A binder at this site had to satisfy two kinds of chemistry at once. Nonpolar side chains, best buried away from water, lay beside acidic ones, which are costly to bury without a polar partner. The target was a GreA/GreB transcription elongation factor C-terminal domain-containing protein from unclassified Chloroflexota. All structures and binding effects here were computed and remain untested by experiment.

Target sequence: MRINTARAELGSRVILRDLSSNEELQCTLVSPNEVDPVKGKISVVSPIGKALLDRSSGEVVEVVVPVGTMRYRIEAIEH

Starting nanobody: EVQLVESGGGLVQAGGSLRLSCVASGIDISNSRLAWYRQPPGNERDWVATIDGDSTDYADSVKGRFTVSRDNAKNTLYLQMNSLEPEDTATYYCWDKDAFIWGQGTLVTVSS

A model of the two together, with the target as the first chain:
């Protein structure tokens, strides 16, 4: 059985490290009609969702937000 | 509509104080991990402070001068900035880390 190397997809729970503060964050990628910000359910079409989609652990993604470009490293992806 | 709106910025002399507010609407931030970031003119953005429950953490450059707090009844995050220095000049942004929602920023200018 091949161990599936996780790529972020719809339904993935993604553990991130904010490279500016070195803090861990988490979110779950969902469809737009399932968004729940309080529970960390983030749309796959949002800026952060688009940046994470189809990425693997160890990758650094950049997200443009009002404060500028945020850099996150993907620490883990859970399905 | 879900929003975070910062206010309280302005022009202040070195050594002065300001209190920034970040008011949330459309989302309850009572149990969120919240942060302040700042963007100095022409420089990379800096993390300033985080509040998570009763736990607070600060960048070394602001420790002892800045205090982050929240008032859950007003759904508001605060940043009390004391002993301001010209190097604190920046646009300050609040962030709900769990919801991945950012405010639009409030400008603080510290003159010497």
């Amino acid at each position: 059985m091949r161990i599936n190397t996780a790529r972020a997809e719809l339904g993935s729970r993604v553990i991130l490290r904010d490279l500016s503060s070195n803090e861990e964050l988490q979110c779950t990628l969902v469809s737009p009609n399932e968004v729940d910000p309080v529970k960390g359910k983030i749309s796959v079409v949002s800026p952060i969702g688009k940046a994470l989609l189809d990425r693997s652990s160890g990758e650094v993604v950049e997200v443009v937000v009002p404060v500028g470009t945020m850099r996150y490293r993907i620490e883990a992806i859970e399905h | 509509e879900v929003q975070l709106v910062e206010s309280g910025g302005g022009l202040v002399q070195a050594g002065g104080s300001l209190r920034l507010s970040c008011v949330a609407s459309g989302i309850d931030i009572s149990n969120s991990r919240l942060a302040w970031y700042r963007q100095p003119p022409g420089n990379e953005r800096d993390w300033v402070a985080t509040i998570d429950g009763d736990s607070t953490d600060y960048a070394d450059s602001v420790k002892g001068r800045f205090t982050v707090s929240r008032d859950n009844a007003k759904n508001t995050l605060y940043l009390q900035m004391n002993s301001l220095e010209p190097e604190d000049t920046a646009t300050y942004y609040c962030w709900d880390k769990d919801a991945f929602i950012w405010g639009q920023g409030t400008l603080v200018t510290v003159s010497s």

Numbering runs sequentially along each chain, without an antibody scheme. Substitutions always refer to the nanobody, whose starting sequence was the first lead.

## Variant 1: A99M, F100Y

Predicted affinity after A99M and F100Y stood below that of the current lead. In CDR3, Ala99 had rested on target Pro37, and Phe100 on a nonpolar patch formed by target Leu16, Leu25, Cys27, Ile42 and Ile48. The variant had no reliable pose, so crowding by methionine or burial of tyrosine's hydroxyl remained conjecture.

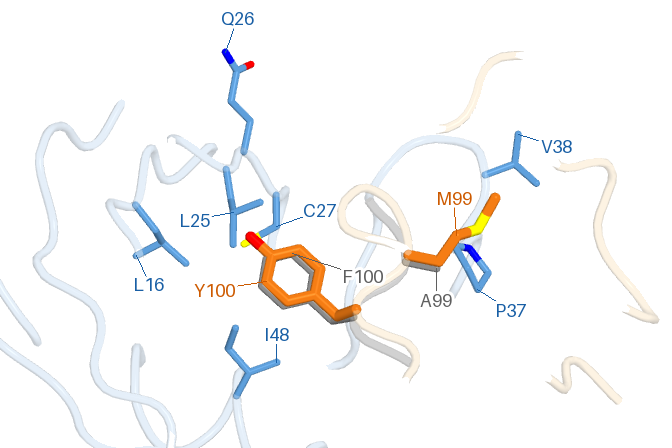
F100Y and A99M near target Leu25, Cys27 and Pro37, with old side chains gray, new ones orange and target residues blue. Dashes in these pictures mark polar contacts in a single prediction; some don't hold up in repeat predictions, and the text doesn't count them.

## Variant 2: D98K, F100W

For D98K with F100W, the prediction was enhanced binding. Tryptophan kept phenylalanine's contacts, reached target Tyr72 and hydrogen-bonded to the target's Gln26 backbone, plausibly because indole offers a broader face and an NH donor. Also in CDR3, Asp98 had only grazed target Pro37 and Gly40, whereas lysine lay against target Lys39 and hydrogen-bonded to the Val38 backbone. Either substitution could have contributed, and both entered the new lead.

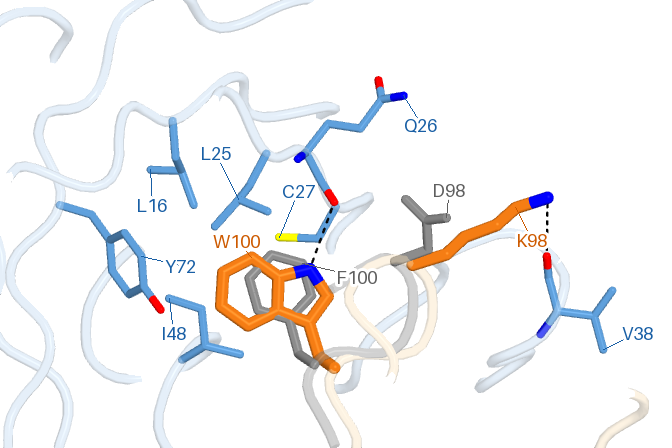
F100W and D98K near target Gln26, Val38 and Tyr72.

## Variant 3: I27F, A99R

With I27F and A99R, modelled affinity was greatly diminished versus the current lead. CDR1 Ile27 had touched target Val38, beside Ala99's partner Pro37. Both replacements were bulkier and may have crowded this target loop, but no dependable pose emerged to show it.

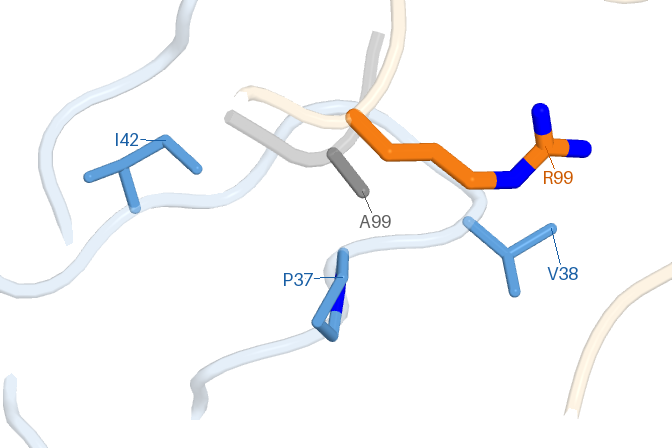
A99R near target Pro37, Val38 and Ile42.

## Variant 4: R33G, K98G

Between the current lead and the R33G/K98G variant, the better predicted binder was the lead. CDR1 Arg33 had hydrogen-bonded to the target's Glu24 backbone, and Gly33 made no lasting contact. Gly98 gave up lysine's hold on target Val38 and Lys39. Losing these side-chain contacts probably explained the decline.

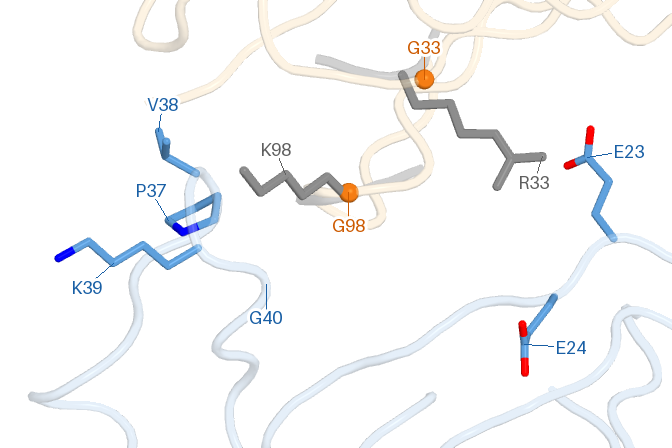
K98G and R33G near target Glu24, Val38 and Lys39.

## Variant 5: K98D, A99F

K98D/A99F behaved in the model as a severely compromised binder, without a trustworthy pose. Aspartate replaced the lysine that had reached target Val38, while phenylalanine put a ring where a methyl had met target Pro37. The starting design had accommodated Asp98, which cast more suspicion on Phe99.

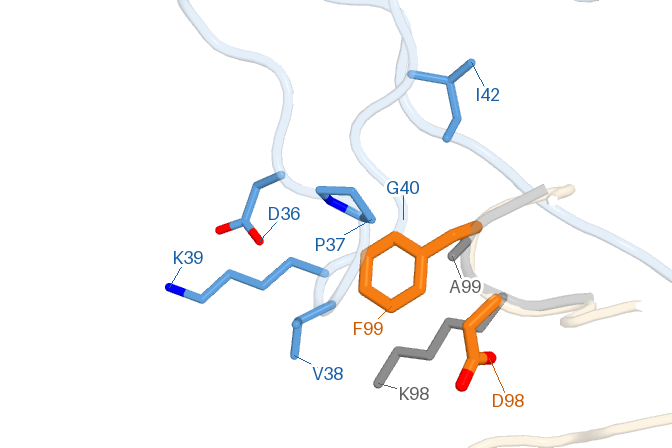
K98D and A99F near target Pro37, Val38 and Lys39, with the variant laid onto the earlier design's pose.

## Variant 6: I27F, R33Y

Computed affinity after I27F and R33Y fell far below the current lead's. Aromatic rings replaced CDR1's aliphatic contact with target Val38 and its flexible donor to the target's Glu24 backbone. The complex could not be modelled with confidence, leaving the cause open.

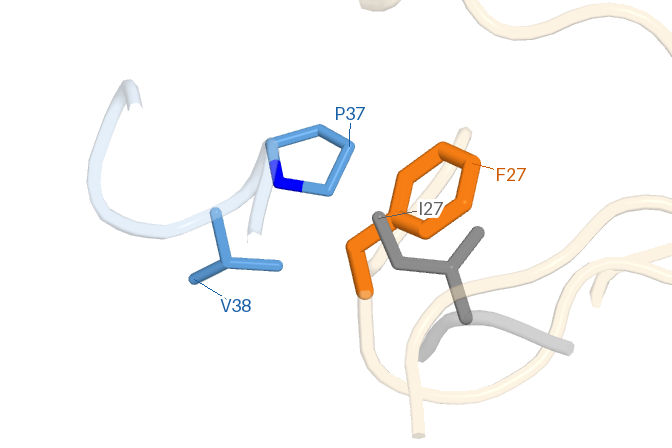
I27F near target Pro37 and Val38.

## Variant 7: R33W, W100M

For R33W with W100M, the prediction was sharply reduced binding. Arg33 and Trp100 had each hydrogen-bonded to the target strand carrying Glu24 and Gln26. Methionine lacks indole's breadth and its donor, a possible explanation, though the pose was too uncertain to tell.

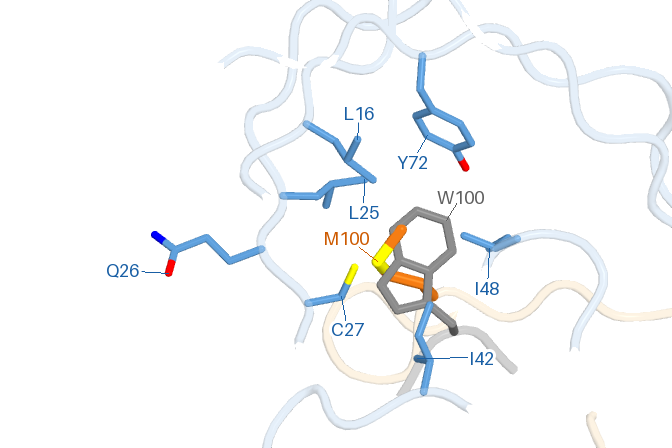
W100M near target Leu25, Gln26 and Tyr72.

## Variant 8: K98V, W100L

K98V and W100L left expected affinity much diminished versus the current lead. Neither side chain could donate the hydrogen bonds that Lys98 and Trp100 had made to the target backbone, and leucine offered the nonpolar patch less surface. No convincing pose was found.

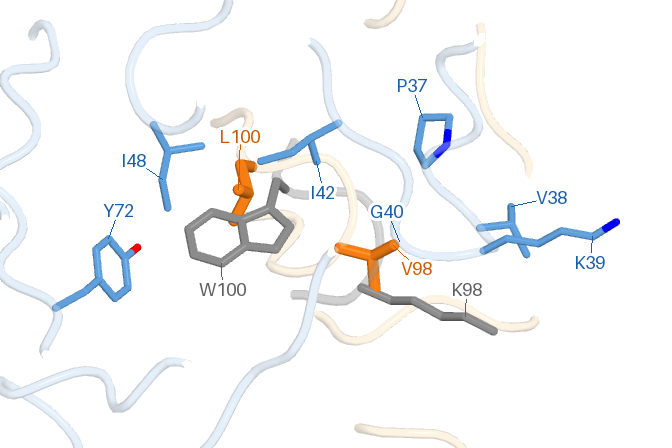
W100L and K98V near target Val38, Ile42 and Tyr72.

## Variant 9: D28T, T50S

Of the current lead and the D28T/T50S variant, the better predicted binder was the variant, by a wide margin. In CDR2, Thr50 had only brushed target Glu23, whereas serine hydrogen-bonded to it, a natural pairing of hydroxyl and carboxylate. Framework Tyr37 gained contacts with target Ser20 and Val67, while framework Arg45 lost a salt bridge to target Asp18.

CDR1 position 28 made no steady contact before or after, though removing its negative charge may have helped near an acidic surface. The contacts did not fully explain so large a gain. Both substitutions were carried into the new lead.

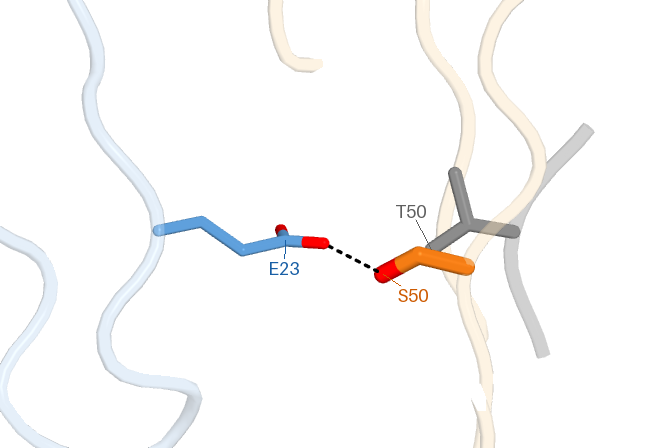
T50S near target Glu23.

## Variant 10: R33I, W100V

R33I/W100V was modelled as a badly compromised binder, with no credible pose. Short, branched hydrocarbons replaced both donors to the target's Glu24 and Gln26 backbone, and valine was probably too small to span the nonpolar patch.

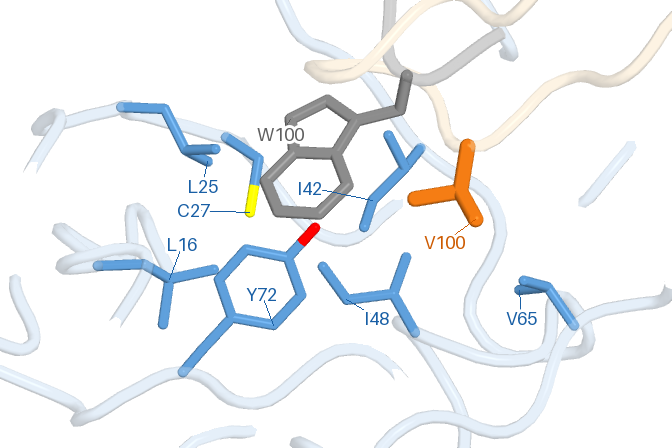
W100V near target Leu16, Leu25 and Ile48.

## Variant 11: S50Q, W100S

Predicted affinity after S50Q and W100S stood well below the current lead's. Glutamine lengthened the side chain that had bonded to target Glu23, and serine removed the ring covering the nonpolar patch. Either could have mattered, as the pose was unresolved.

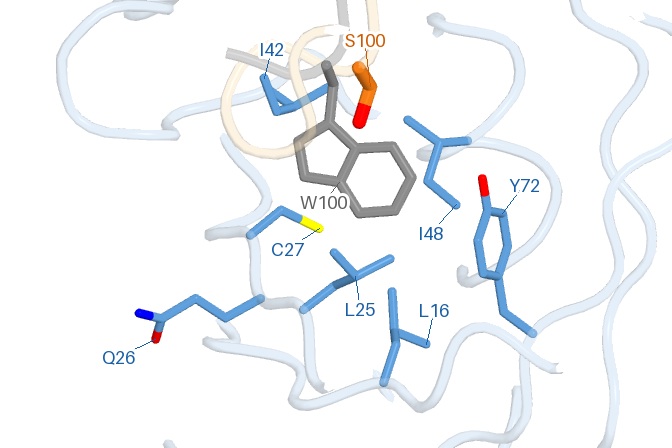
W100S near target Leu25, Ile42 and Tyr72, with the variant laid onto the earlier design's pose.

## Variant 12: S50P, A99D

For S50P with A99D, the calculation pointed to greatly reduced binding. Proline had no hydroxyl for target Glu23, and aspartate brought charge to a nonpolar contact with target Pro37. Without a reliable pose, both explanations were tentative.

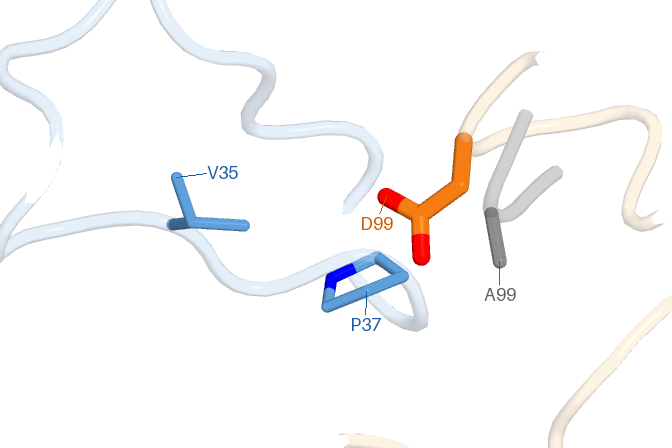
A99D near target Val35 and Pro37.

## Variant 13: W95H, K97R

With W95H and K97R, computed affinity was heavily diminished versus the current lead. In CDR3, Trp95 had lain against target Leu25 and Tyr72, and histidine held neither. Arg97 kept lysine's salt bridge to target Glu23 and added another to Asp18, plus a hydrogen bond to Ser21. The extra polar contacts apparently did not make up for the lost aromatic packing.

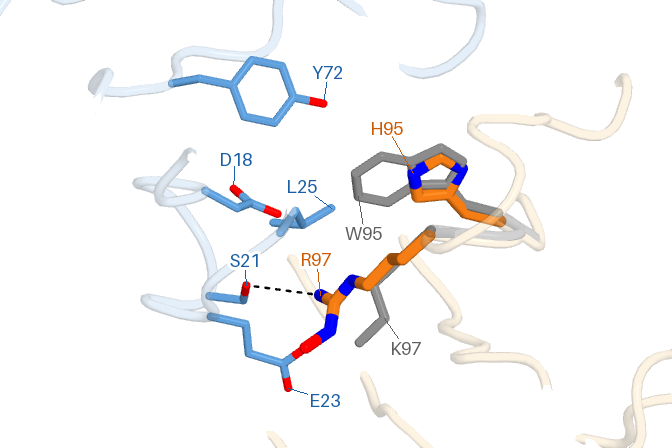
K97R and W95H near target Asp18, Glu23, Leu25 and Tyr72.

## Variant 14: R33N, S50R

Between the current lead and R33N/S50R, the lead was by far the better predicted binder. Asn33 lost the bond to the target's Glu24 backbone, presumably for lack of reach. Arg50 hardly met target Glu23 despite their opposite charges, suggesting that geometry mattered as well as charge.

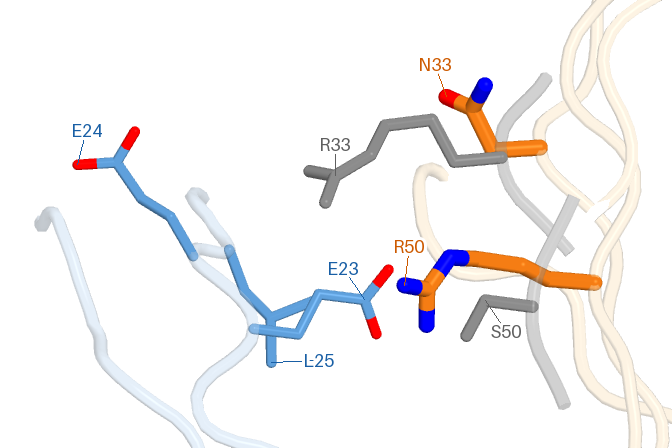
S50R and R33N near target Glu23, Glu24 and Leu25.

## Variant 15: R33Q, W100L

R33Q/W100L behaved computationally as a much weaker binder. Gln33 made no stable contact in place of arginine's bond to target Glu24. Leu100 kept only target Leu25 and Cys27 from tryptophan's partners, suggesting that it underfilled the patch. Framework Tyr37 also lost its hydrogen bond to target Asp18.

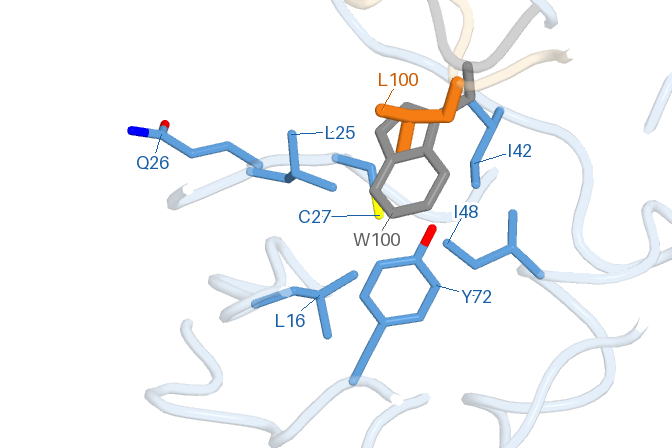
W100L near target Leu25, Cys27 and Tyr72.

## Variant 16: G26I, W95V

Expected affinity after G26I and W95V lay far below the current lead's. CDR1 Gly26 had skimmed target Val38, but isoleucine found no steady partner. Val95 lost target Leu25 and Tyr72, while Lys97 gained bonds to target Asp18 and Ser21. As with histidine at 95, new polar contacts seemed a poor exchange for the indole.

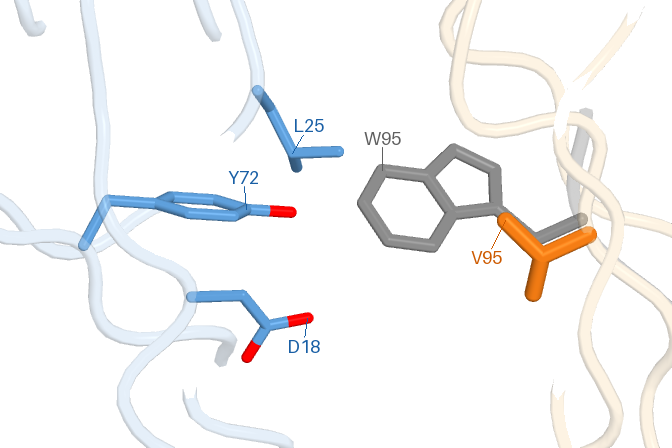
W95V near target Asp18, Leu25 and Tyr72.

## Variant 17: R33G, S50T

For R33G with S50T, the prediction was strongly reduced binding. Gly33 again lost the bond to the target's Glu24 backbone. Thr50 still hydrogen-bonded to target Glu23, so that bond alone could not explain any advantage of serine. Framework Tyr37, Arg45 and Trp47 all lost contact with target Ser20, hinting at a wider shift.

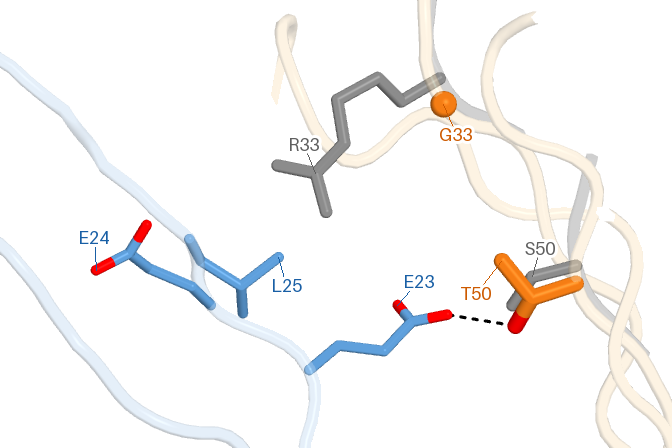
S50T and R33G near target Glu23, Glu24 and Leu25.

## What the predictions favor

The best design was variant 9, carrying D28T, T50S, D98K and F100W. It had a confidently modelled interface and was predicted to bind far better than the start.

Final nanobody: EVQLVESGGGLVQAGGSLRLSCVASGITISNSRLAWYRQPPGNERDWVASIDGDSTDYADSVKGRFTVSRDNAKNTLYLQMNSLEPEDTATYYCWDKKAWIWGQGTLVTVSS

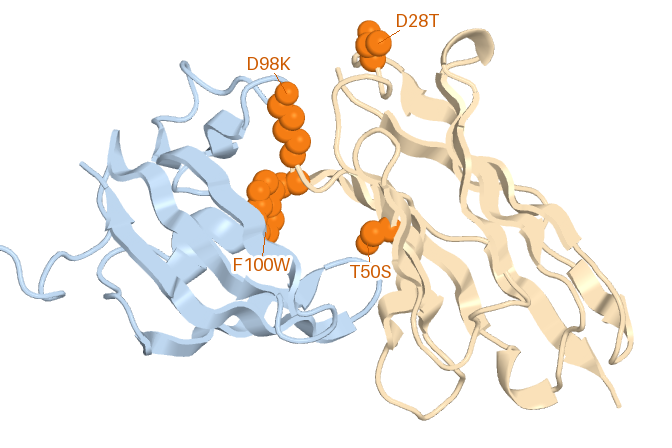
The final complex, with the target pale blue, the nanobody pale orange and side chains that differ from the start as orange spheres.

Because substitutions came in pairs, each preference was an inference. The predictions favored large aromatics on the target's nonpolar surface: Trp100 across the patch and bonded to the Gln26 backbone, and Trp95 against Leu25 and Tyr72. Nanobody framework residues Tyr37, Arg45, Tyr93 and Trp102, never varied, covered the target's Val65 to Met70 stretch.

Along the acidic edge, the favored nanobody residues were a long donor, Arg33, for the target's Glu24 backbone, and a small hydroxyl, Ser50, with cationic Lys97 for target Glu23. Beside target Pro37 and Val38, they were small Ala99 and aliphatic Ile27. Thr28 and Lys98 each accompanied a predicted gain, though neither was a clear contact in the final model.

The changes to avoid, by these predictions, were shrinking either CDR3 tryptophan, replacing Arg33, and putting bulk or charge at position 99.